User: What surface does the binder cover on this target, a HigB family toxin from Chryseobacterium taklimakanense?

Target: MRIIAVSTIKKFYTENADSKTALEAWYKTAKAAQWQTLADIRNDFNSVDYVGNKRYVFNIKGNDYRLVAKILLGQKIIYIRFIGSHSEYDKINCKTI

Starting minibinder: QLSEKEFLALALRAILAGKEPEQVPAFSEEQKARYTEFLNNSDLFFDALHEFYTDEEIDAIAQ

Predicted structure:
């Protein structure tokens, strides 16, 4: 998958150092993937949630962080919309971010 | 008429919004054909973007 963007990930773990290993692991798997369906995504990330409007929510470092991506499966693009703590995630509208 | 740089920026936002070529009235017929090609080949599209934009600039356009 093409990821927009690695700089979003790097900025986040520069400010949240304990997320780095988990975010890099997520990036490596997602970068290498050729997802066509939600089932393909769940094969790589079994706890991923589809929340509508092409948005998918990933758990990063267990329950510590959430990553919200808009995933264009036909174009093989992952557009990262949000990375944050669980409490920060509770404050966003994940369907529209 | 859109410059190449302007076309690619608008194409990025349109792709991310899930728009068909007909939903972008600023595109010429040639640009609609190129947009359709980009929808079917993201590597081709990002190669074109990288002639004009860094990854950081692509992120800024996508905001």
């Amino acid at each position: 998958m093409r990821i927009i963007a690695v700089s979003t990930i790097k900025k986040f773990y520069t400010e949240n150092a304990d997320s780095k290993t988990a975010l890099e692991a997520w990036y490596k798997t997602a970068k290498a993937a050729q997802w066509q369906t939600l089932a393909d995504i769940r094969n790589d990330f079994n706890s991923v949630d589809y929340v509508g409007n092409k948005r998918y929510v990933f758990n990063i470092k267990g329950n510590d962080y959430r990553l919200v991506a808009k995933i264009l499966l036909g174009q093989k693009i992952i557009y990262i919309r949000f990375i944050g703590s669980h409490s920060e995630y509770d404050k966003i509208n994940c369907k529209t971010i | 008429q859109l410059s190449e740089k302007e076309f690619l920026a608008l194409a990025l936002r349109a792709i991310l919004a899930g728009k068909e070529p007909e939903q972008v009235p600023a595109f010429s017929e040639e640009q609609k054909a190129r947009y359709t090609e980009f929808l079917n080949n993201s590597d081709l599209f990002f190669d074109a973007l990288h002639e004009f934009y860094t990854d950081e600039e692509i992120d800024a356009i996508a905001q």

Advisor: The site spans several strands and neighbouring helices and loops, though the starting binder has no reliable placement. All structures and outcomes here are computed, so experiments might show something different.

User: Would mutating the binder's glycine 18 to glutamate disrupt binding?

Advisor: No, it is predicted to enhance binding. The binder now docks, with Glu18 reaching from a loop to lie against the target's Lys54, Lys70 and Leu72. Its carboxylate forms salt bridges with the lysines, which glycine cannot do. This candidate becomes the parent, the basis for further mutations.

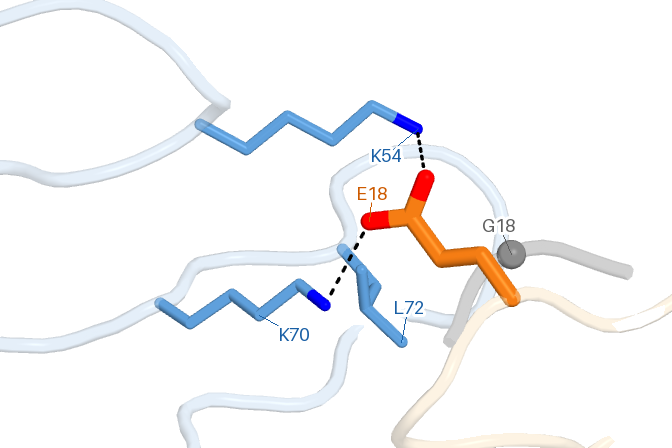
Glycine 18 to glutamate near the target's Lys54, Lys70 and Leu72, with the old residue gray, the new orange and the target's residues blue. Dashes in these pictures mark polar contacts in a single prediction; the description keeps to bonds found in a majority of the models.

User: Tell me what serine 42 to isoleucine, aspartate 43 to alanine, phenylalanine 46 to tyrosine and glutamine 63 to phenylalanine do to affinity.

Advisor: They lower predicted affinity sharply, leaving no dependable pose. In the parent, Ser42 hydrogen bonds to the target's Gln75 backbone, Asp43 pairs with its Arg2, and Phe46 rests on its Arg2, Ile4 and Ile77. Gln63 only grazes the target's Thr8. Losing the hydroxyl or the charge could each matter, but the causes are inseparable.

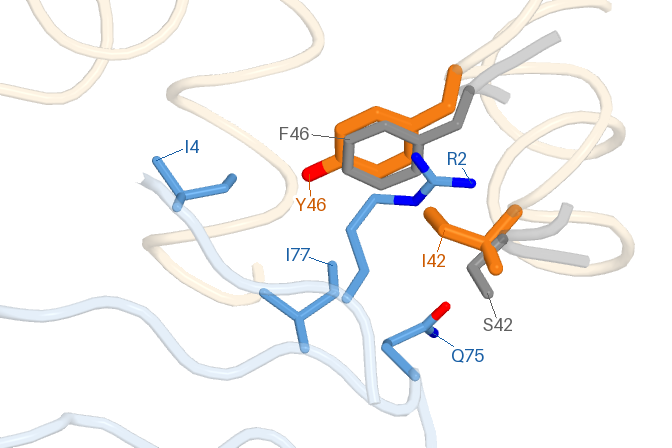
Phenylalanine 46 to tyrosine and serine 42 to isoleucine, with the target's Arg2, Ile4, Gln75 and Ile77.

User: How do isoleucine 15 to tryptophan, leucine 16 to methionine and serine 42 to aspartate affect recognition?

Advisor: Modelled recognition suffers badly, and docking becomes uncertain. The parent's Leu16 nestles against the target's Ile4 and Tyr79, with a backbone hydrogen bond to its Lys70, and Ile15 sits nearby. Larger or more flexible replacements may fit poorly, while Asp42 would bring a negative charge near the target's Gln75 backbone.

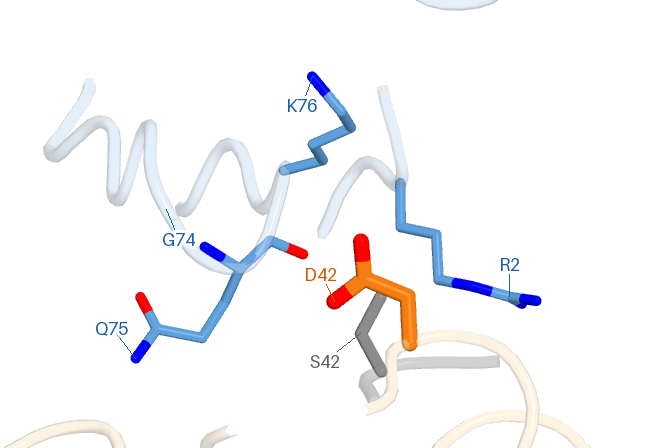
Serine 42 to aspartate, overlaid on the parent's pose, with the target's Gly74, Gln75 and Lys76.

User: Would leucine 12 to alanine, glutamate 18 to glutamine and histidine 50 to threonine disrupt binding?

Advisor: Yes, severely, according to the prediction, which finds no trustworthy pose. Leu12 and His50 only brush the target's Ile4 and Arg2, respectively. Neutral Gln18 cannot keep the salt bridges to the target's lysines, making it the likeliest cause, though it does not change alone.

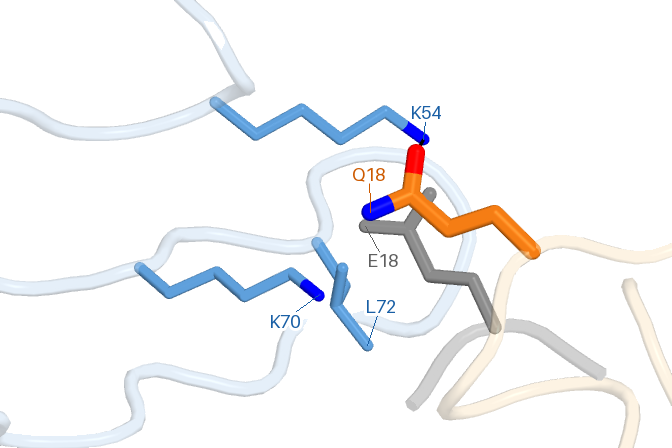
Glutamate 18 to glutamine, with the target's Lys54, Lys70 and Leu72.

User: What does isoleucine 15 to tryptophan do to affinity by itself?

Advisor: It lowers computed affinity greatly, and the binder loses its placement. Ile15, in the first helix, only skims the target's Leu72 and Ile77, but there may be no room for a bulky indole. This mutation alone could account for the loss in the earlier candidate containing it.

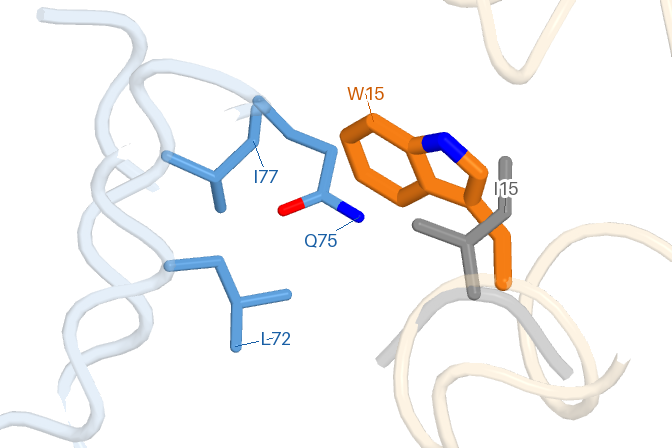
Isoleucine 15 to tryptophan, with the target's Leu72, Gln75 and Ile77.

User: Help me understand how lysine 19 to glutamate, histidine 50 to glutamate and glutamate 51 to arginine affect recognition.

Advisor: Predicted recognition improves greatly, and this becomes the parent. Where His50 hardly reaches the target's Arg2, Glu50 forms a salt bridge from the third helix. The binder's Asp59 also gains a hydrogen bond to the target's Thr8. Positions 19 and 51 make no lasting contact before or after, so the new charge pair is a plausible, unisolated explanation.

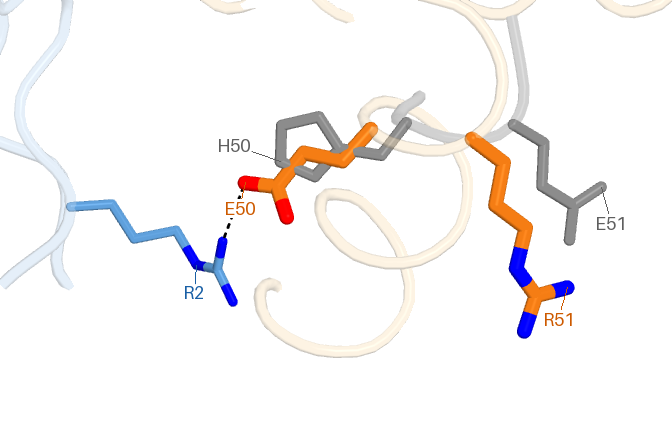
Histidine 50 to glutamate and glutamate 51 to arginine, with the target's Arg2.

User: Would aspartate 43 to glutamate, aspartate 55 to tryptophan and aspartate 59 to asparagine disrupt binding?

Advisor: Yes, modelled binding deteriorates drastically, with no settled pose. The parent's Asp59, in the fourth helix, lies on the target's Ala5 and hydrogen bonds to its Ser7 and Thr8. Asparagine may accept those bonds less well, and Trp55 may crowd a spot that Asp55 only grazes. The Asp43 salt bridge is also at stake.

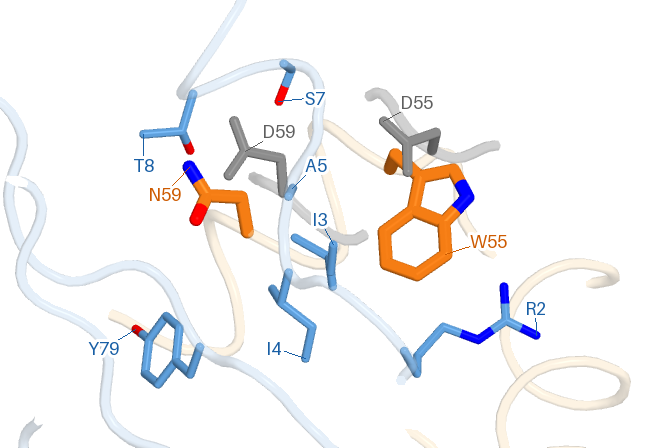
Aspartate 59 to asparagine and aspartate 55 to tryptophan, with target residues including Ala5, Ser7 and Thr8.

User: Tell me what aspartate 43 to glutamate, leucine 44 to arginine and alanine 62 to serine do to affinity.

Advisor: They raise predicted affinity, and all carry forward. Glu43 gives up the salt bridge to the target's Arg2, so that pairing appears dispensable with Glu50 present. Position 44 stays off the interface, and Ser62 keeps alanine's backbone hydrogen bond to the target's Tyr79 but loses its packing. Leu16 replaces Phe46 against the target's Ile4, and Asp59 trades its earlier hydrogen bonds for one to the target's Ser7 backbone. These shifts do not clearly explain the gain.

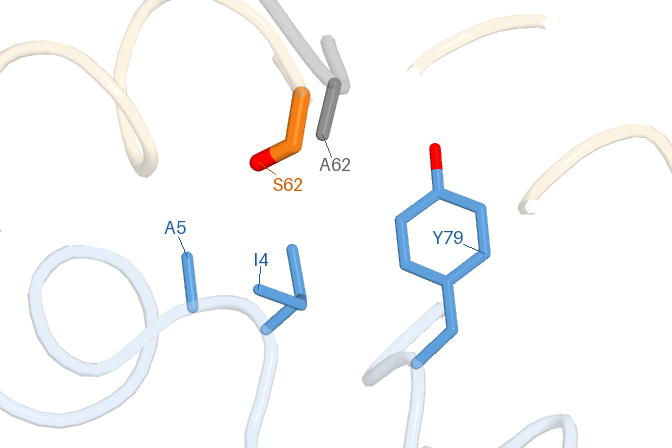
Alanine 62 to serine, with the target's Ile4, Ala5 and Tyr79.

User: How is recognition affected by glutamate 18 to proline, leucine 39 to asparagine and aspartate 59 to glycine?

Advisor: It suffers heavily in the prediction, although the binder still docks. Pro18 touches the target's Leu72 but loses the lysines, and Gly59 loses the hydrogen bond to its Ser7. New contacts, including Asn39 bonding to the target's Gln75 and Glu19 pairing with its Lys70, apparently cannot compensate.

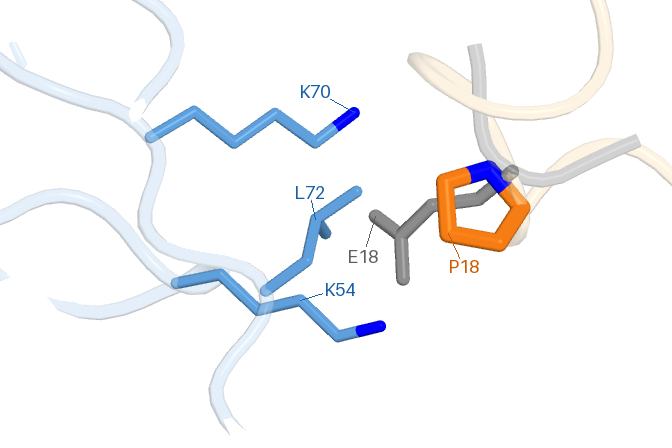
Glutamate 18 to proline, with the target's Lys54, Lys70 and Leu72.

User: Would serine 28 to threonine disrupt binding?

Advisor: No, predicted binding looks undisturbed. Neither residue makes lasting target contact from this loop. Asp59 picks up a further hydrogen bond to the target's Ser7 without evident benefit, and the parent stays.

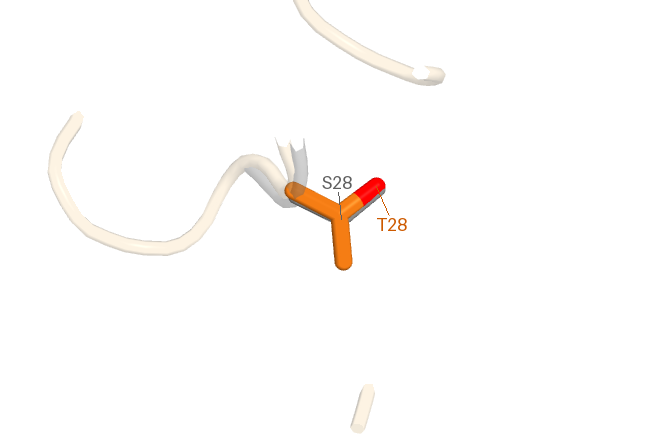
Serine 28 to threonine, with no target residue near enough to show.

User: What does serine 42 to tyrosine do to affinity?

Advisor: It lowers computed affinity steeply, and no convincing pose remains. Ser42 sits against the target's Gln75 and bonds to its backbone. Tyrosine also has a hydroxyl, but on a large ring that probably cannot fit so close.

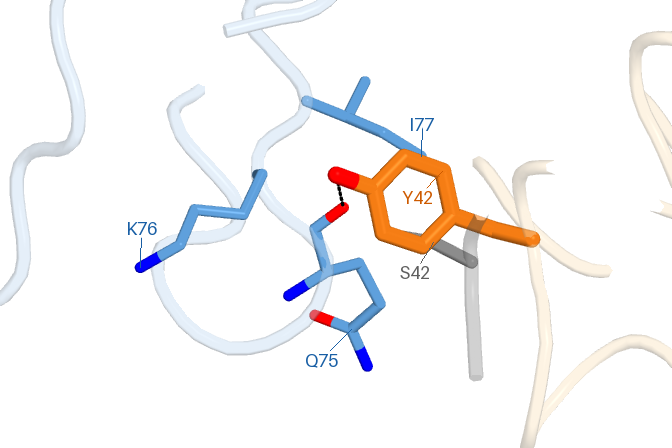
Serine 42 to tyrosine, with the target's Gln75, Lys76 and Ile77.

User: I wonder how glutamate 29 to proline, phenylalanine 52 to glutamate, aspartate 55 to threonine and glutamate 56 to aspartate affect recognition.

Advisor: Modelled recognition improves, making this the parent. None of the new residues touches the target consistently, and of the old ones only Asp55 grazes its Arg2. Asp59 gains a hydrogen bond to the target's Ser7, while Leu16 leaves its Ile4. The contacts leave the improvement unexplained.

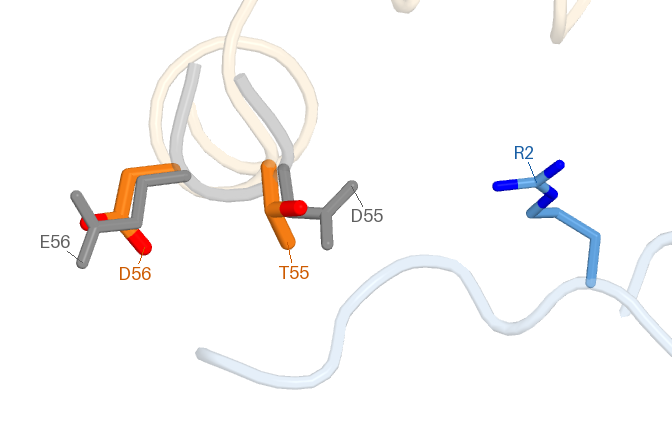
Aspartate 55 to threonine and glutamate 56 to aspartate, with the target's Arg2.

User: Would serine 42 to asparagine disrupt binding?

Advisor: Yes, predicted binding is much weaker. Asn42 still bonds to the target's Gln75 backbone but lacks serine's packing there. Leu39 gains a backbone bond to that glutamine, while Asp59 loses its bond to the target's Ser7 backbone. Hydrogen bonding alone seems insufficient at position 42, where size probably matters too.

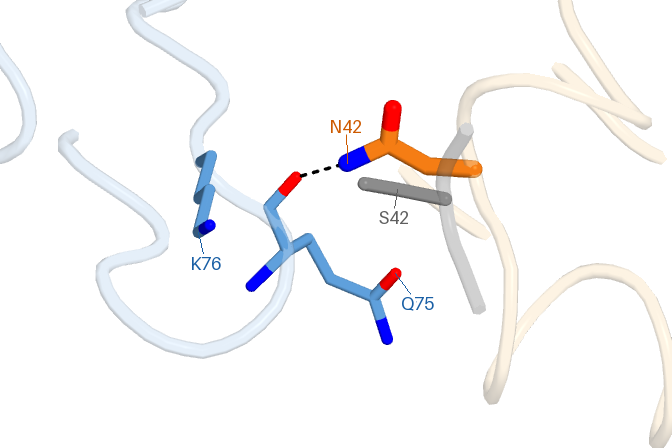
Serine 42 to asparagine, with the target's Gln75 and Lys76.

User: Tell me what leucine 16 to methionine, phenylalanine 46 to glutamate and aspartate 59 to leucine do to affinity.

Advisor: They lower expected affinity greatly, leaving the docking unresolved. Glu46 replaces the ring covering the target's Arg2 and Ile77 with a charge, Leu59's side chain cannot hydrogen bond to its Ser7, and Met16 alters the shape resting on its Tyr79. Any of these could contribute.

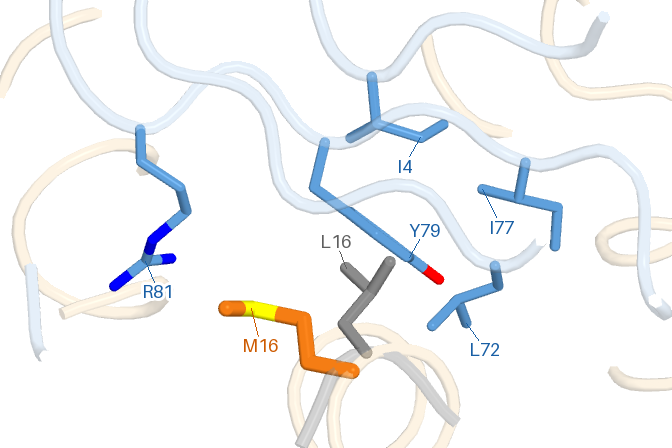
Leucine 16 to methionine, with target residues including Ile4, Leu72, Ile77 and Tyr79.

User: How does leucine 39 to proline affect recognition?

Advisor: Predicted recognition suffers. Pro39 packs against the target's Gln75, which Leu39 hardly reaches, so closer contact does not guarantee improvement. Proline may strain the binder's second helix.

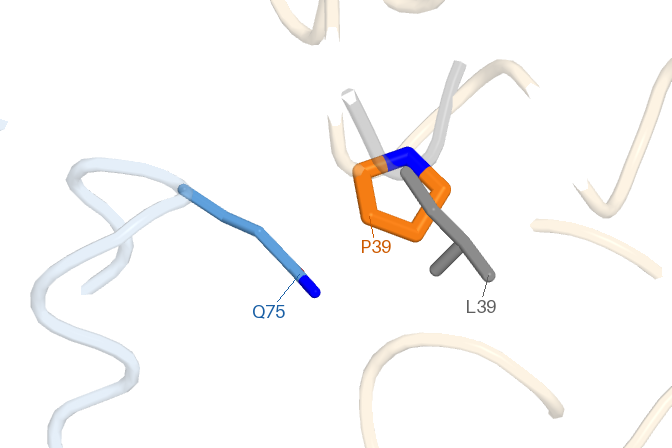
Leucine 39 to proline, with the target's Gln75.

User: Would glutamate 18 to glutamine, serine 42 to alanine and phenylalanine 46 to lysine disrupt binding?

Advisor: Yes, computed binding falls sharply, and the placement is unreliable. Together they remove the charge facing the target's lysines, the hydroxyl facing its Gln75 and the ring on its Ile77. Lys46 may also repel the target's Arg2.

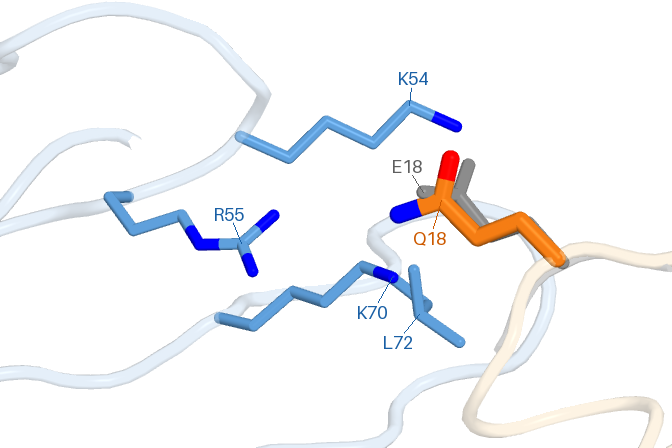
Glutamate 18 to glutamine, overlaid on the parent's pose, with the target's Lys54, Arg55, Lys70 and Leu72.

User: What do leucine 16 to phenylalanine, glutamate 18 to aspartate, phenylalanine 46 to arginine and glutamate 50 to methionine do to affinity?

Advisor: They lower predicted affinity drastically, with no credible pose. Asp18 keeps its charge but may be too short to span the target's lysines, and Phe16 may crowd its Tyr79. Beside the target's Arg2, Met50 removes the salt bridge and Arg46 adds a like charge. Their separate effects are unknown.

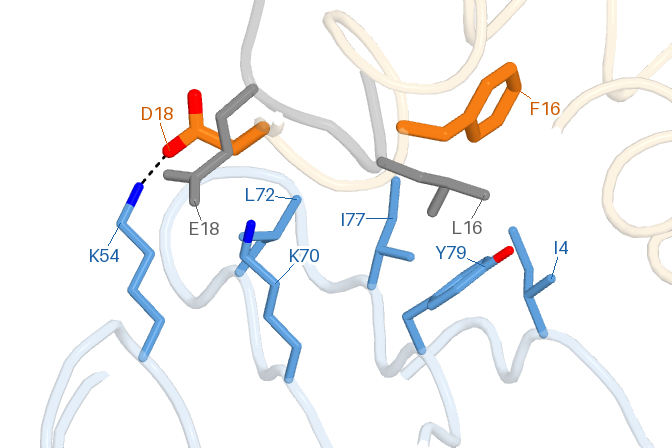
Glutamate 18 to aspartate and leucine 16 to phenylalanine, with target residues including Lys54, Lys70 and Tyr79.

User: Help me understand how serine 42 to alanine, threonine 55 to glycine and serine 62 to alanine affect recognition.

Advisor: Modelled recognition suffers greatly, though the binder stays docked. Ala42 still touches the target's Gln75 but loses the hydrogen bond. Ala62 keeps the backbone bond to the target's Tyr79, and Phe46 regains its Ile4. The missing hydroxyl at 42 is a likely cause, although Gly55, which is off the interface, could loosen its helix.

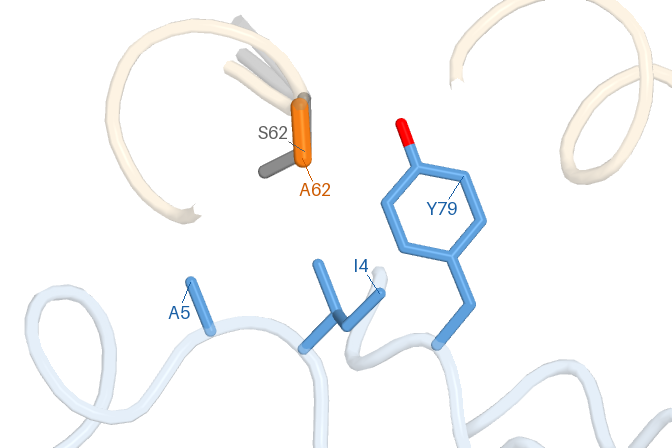
Serine 62 to alanine, with the target's Ile4, Ala5 and Tyr79.

User: Which design is best overall?

Advisor: The current parent, which has a confidently modelled interface and far better predicted binding than the start. It carries Glu18, Glu19, Pro29, Glu43, Arg44, Glu50, Arg51, Glu52, Thr55, Asp56 and Ser62.

Final binder: QLSEKEFLALALRAILAEEEPEQVPAFSPEQKARYTEFLNNSERFFDALEREYTTDEIDAISQ

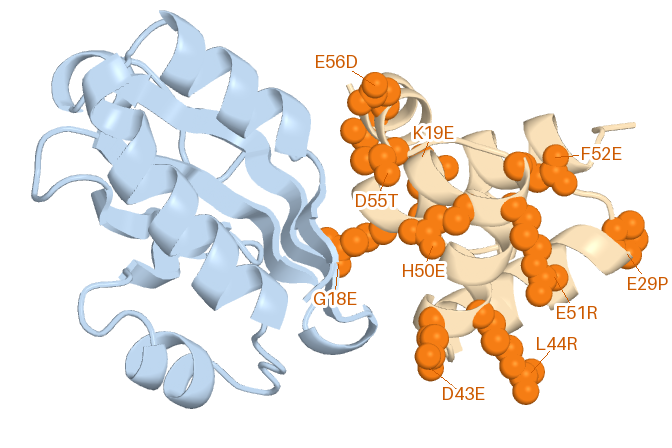
The final complex, with the target pale blue, the binder pale orange and side chains differing from the start as orange spheres.

User: What does this target want from a binder?

Advisor: The predictions favor acidic side chains facing its basic ones: glutamate at binder position 18 for the target's Lys54 and Lys70, and at 50 for its Arg2. They favor small, hydrogen-bonding serine at 42 against the target's Gln75, and aspartate at 59 for its Ser7. The binder's Leu16 packs on the target's Tyr79 and Phe46 on its Arg2 and Ile77, while the backbones of binder residues 16 and 62 bond to the target's Lys70 and Tyr79, respectively. Support is most direct at 18 and 42, since the other positions in this set change only in groups.

The predictions disfavor tryptophan at 15, proline at 39 and larger residues at 42. Less certainly, they argue against dropping the hydroxyl at 42, shortening or neutralising Glu18, putting a charge at 46, or replacing Leu16 or Asp59.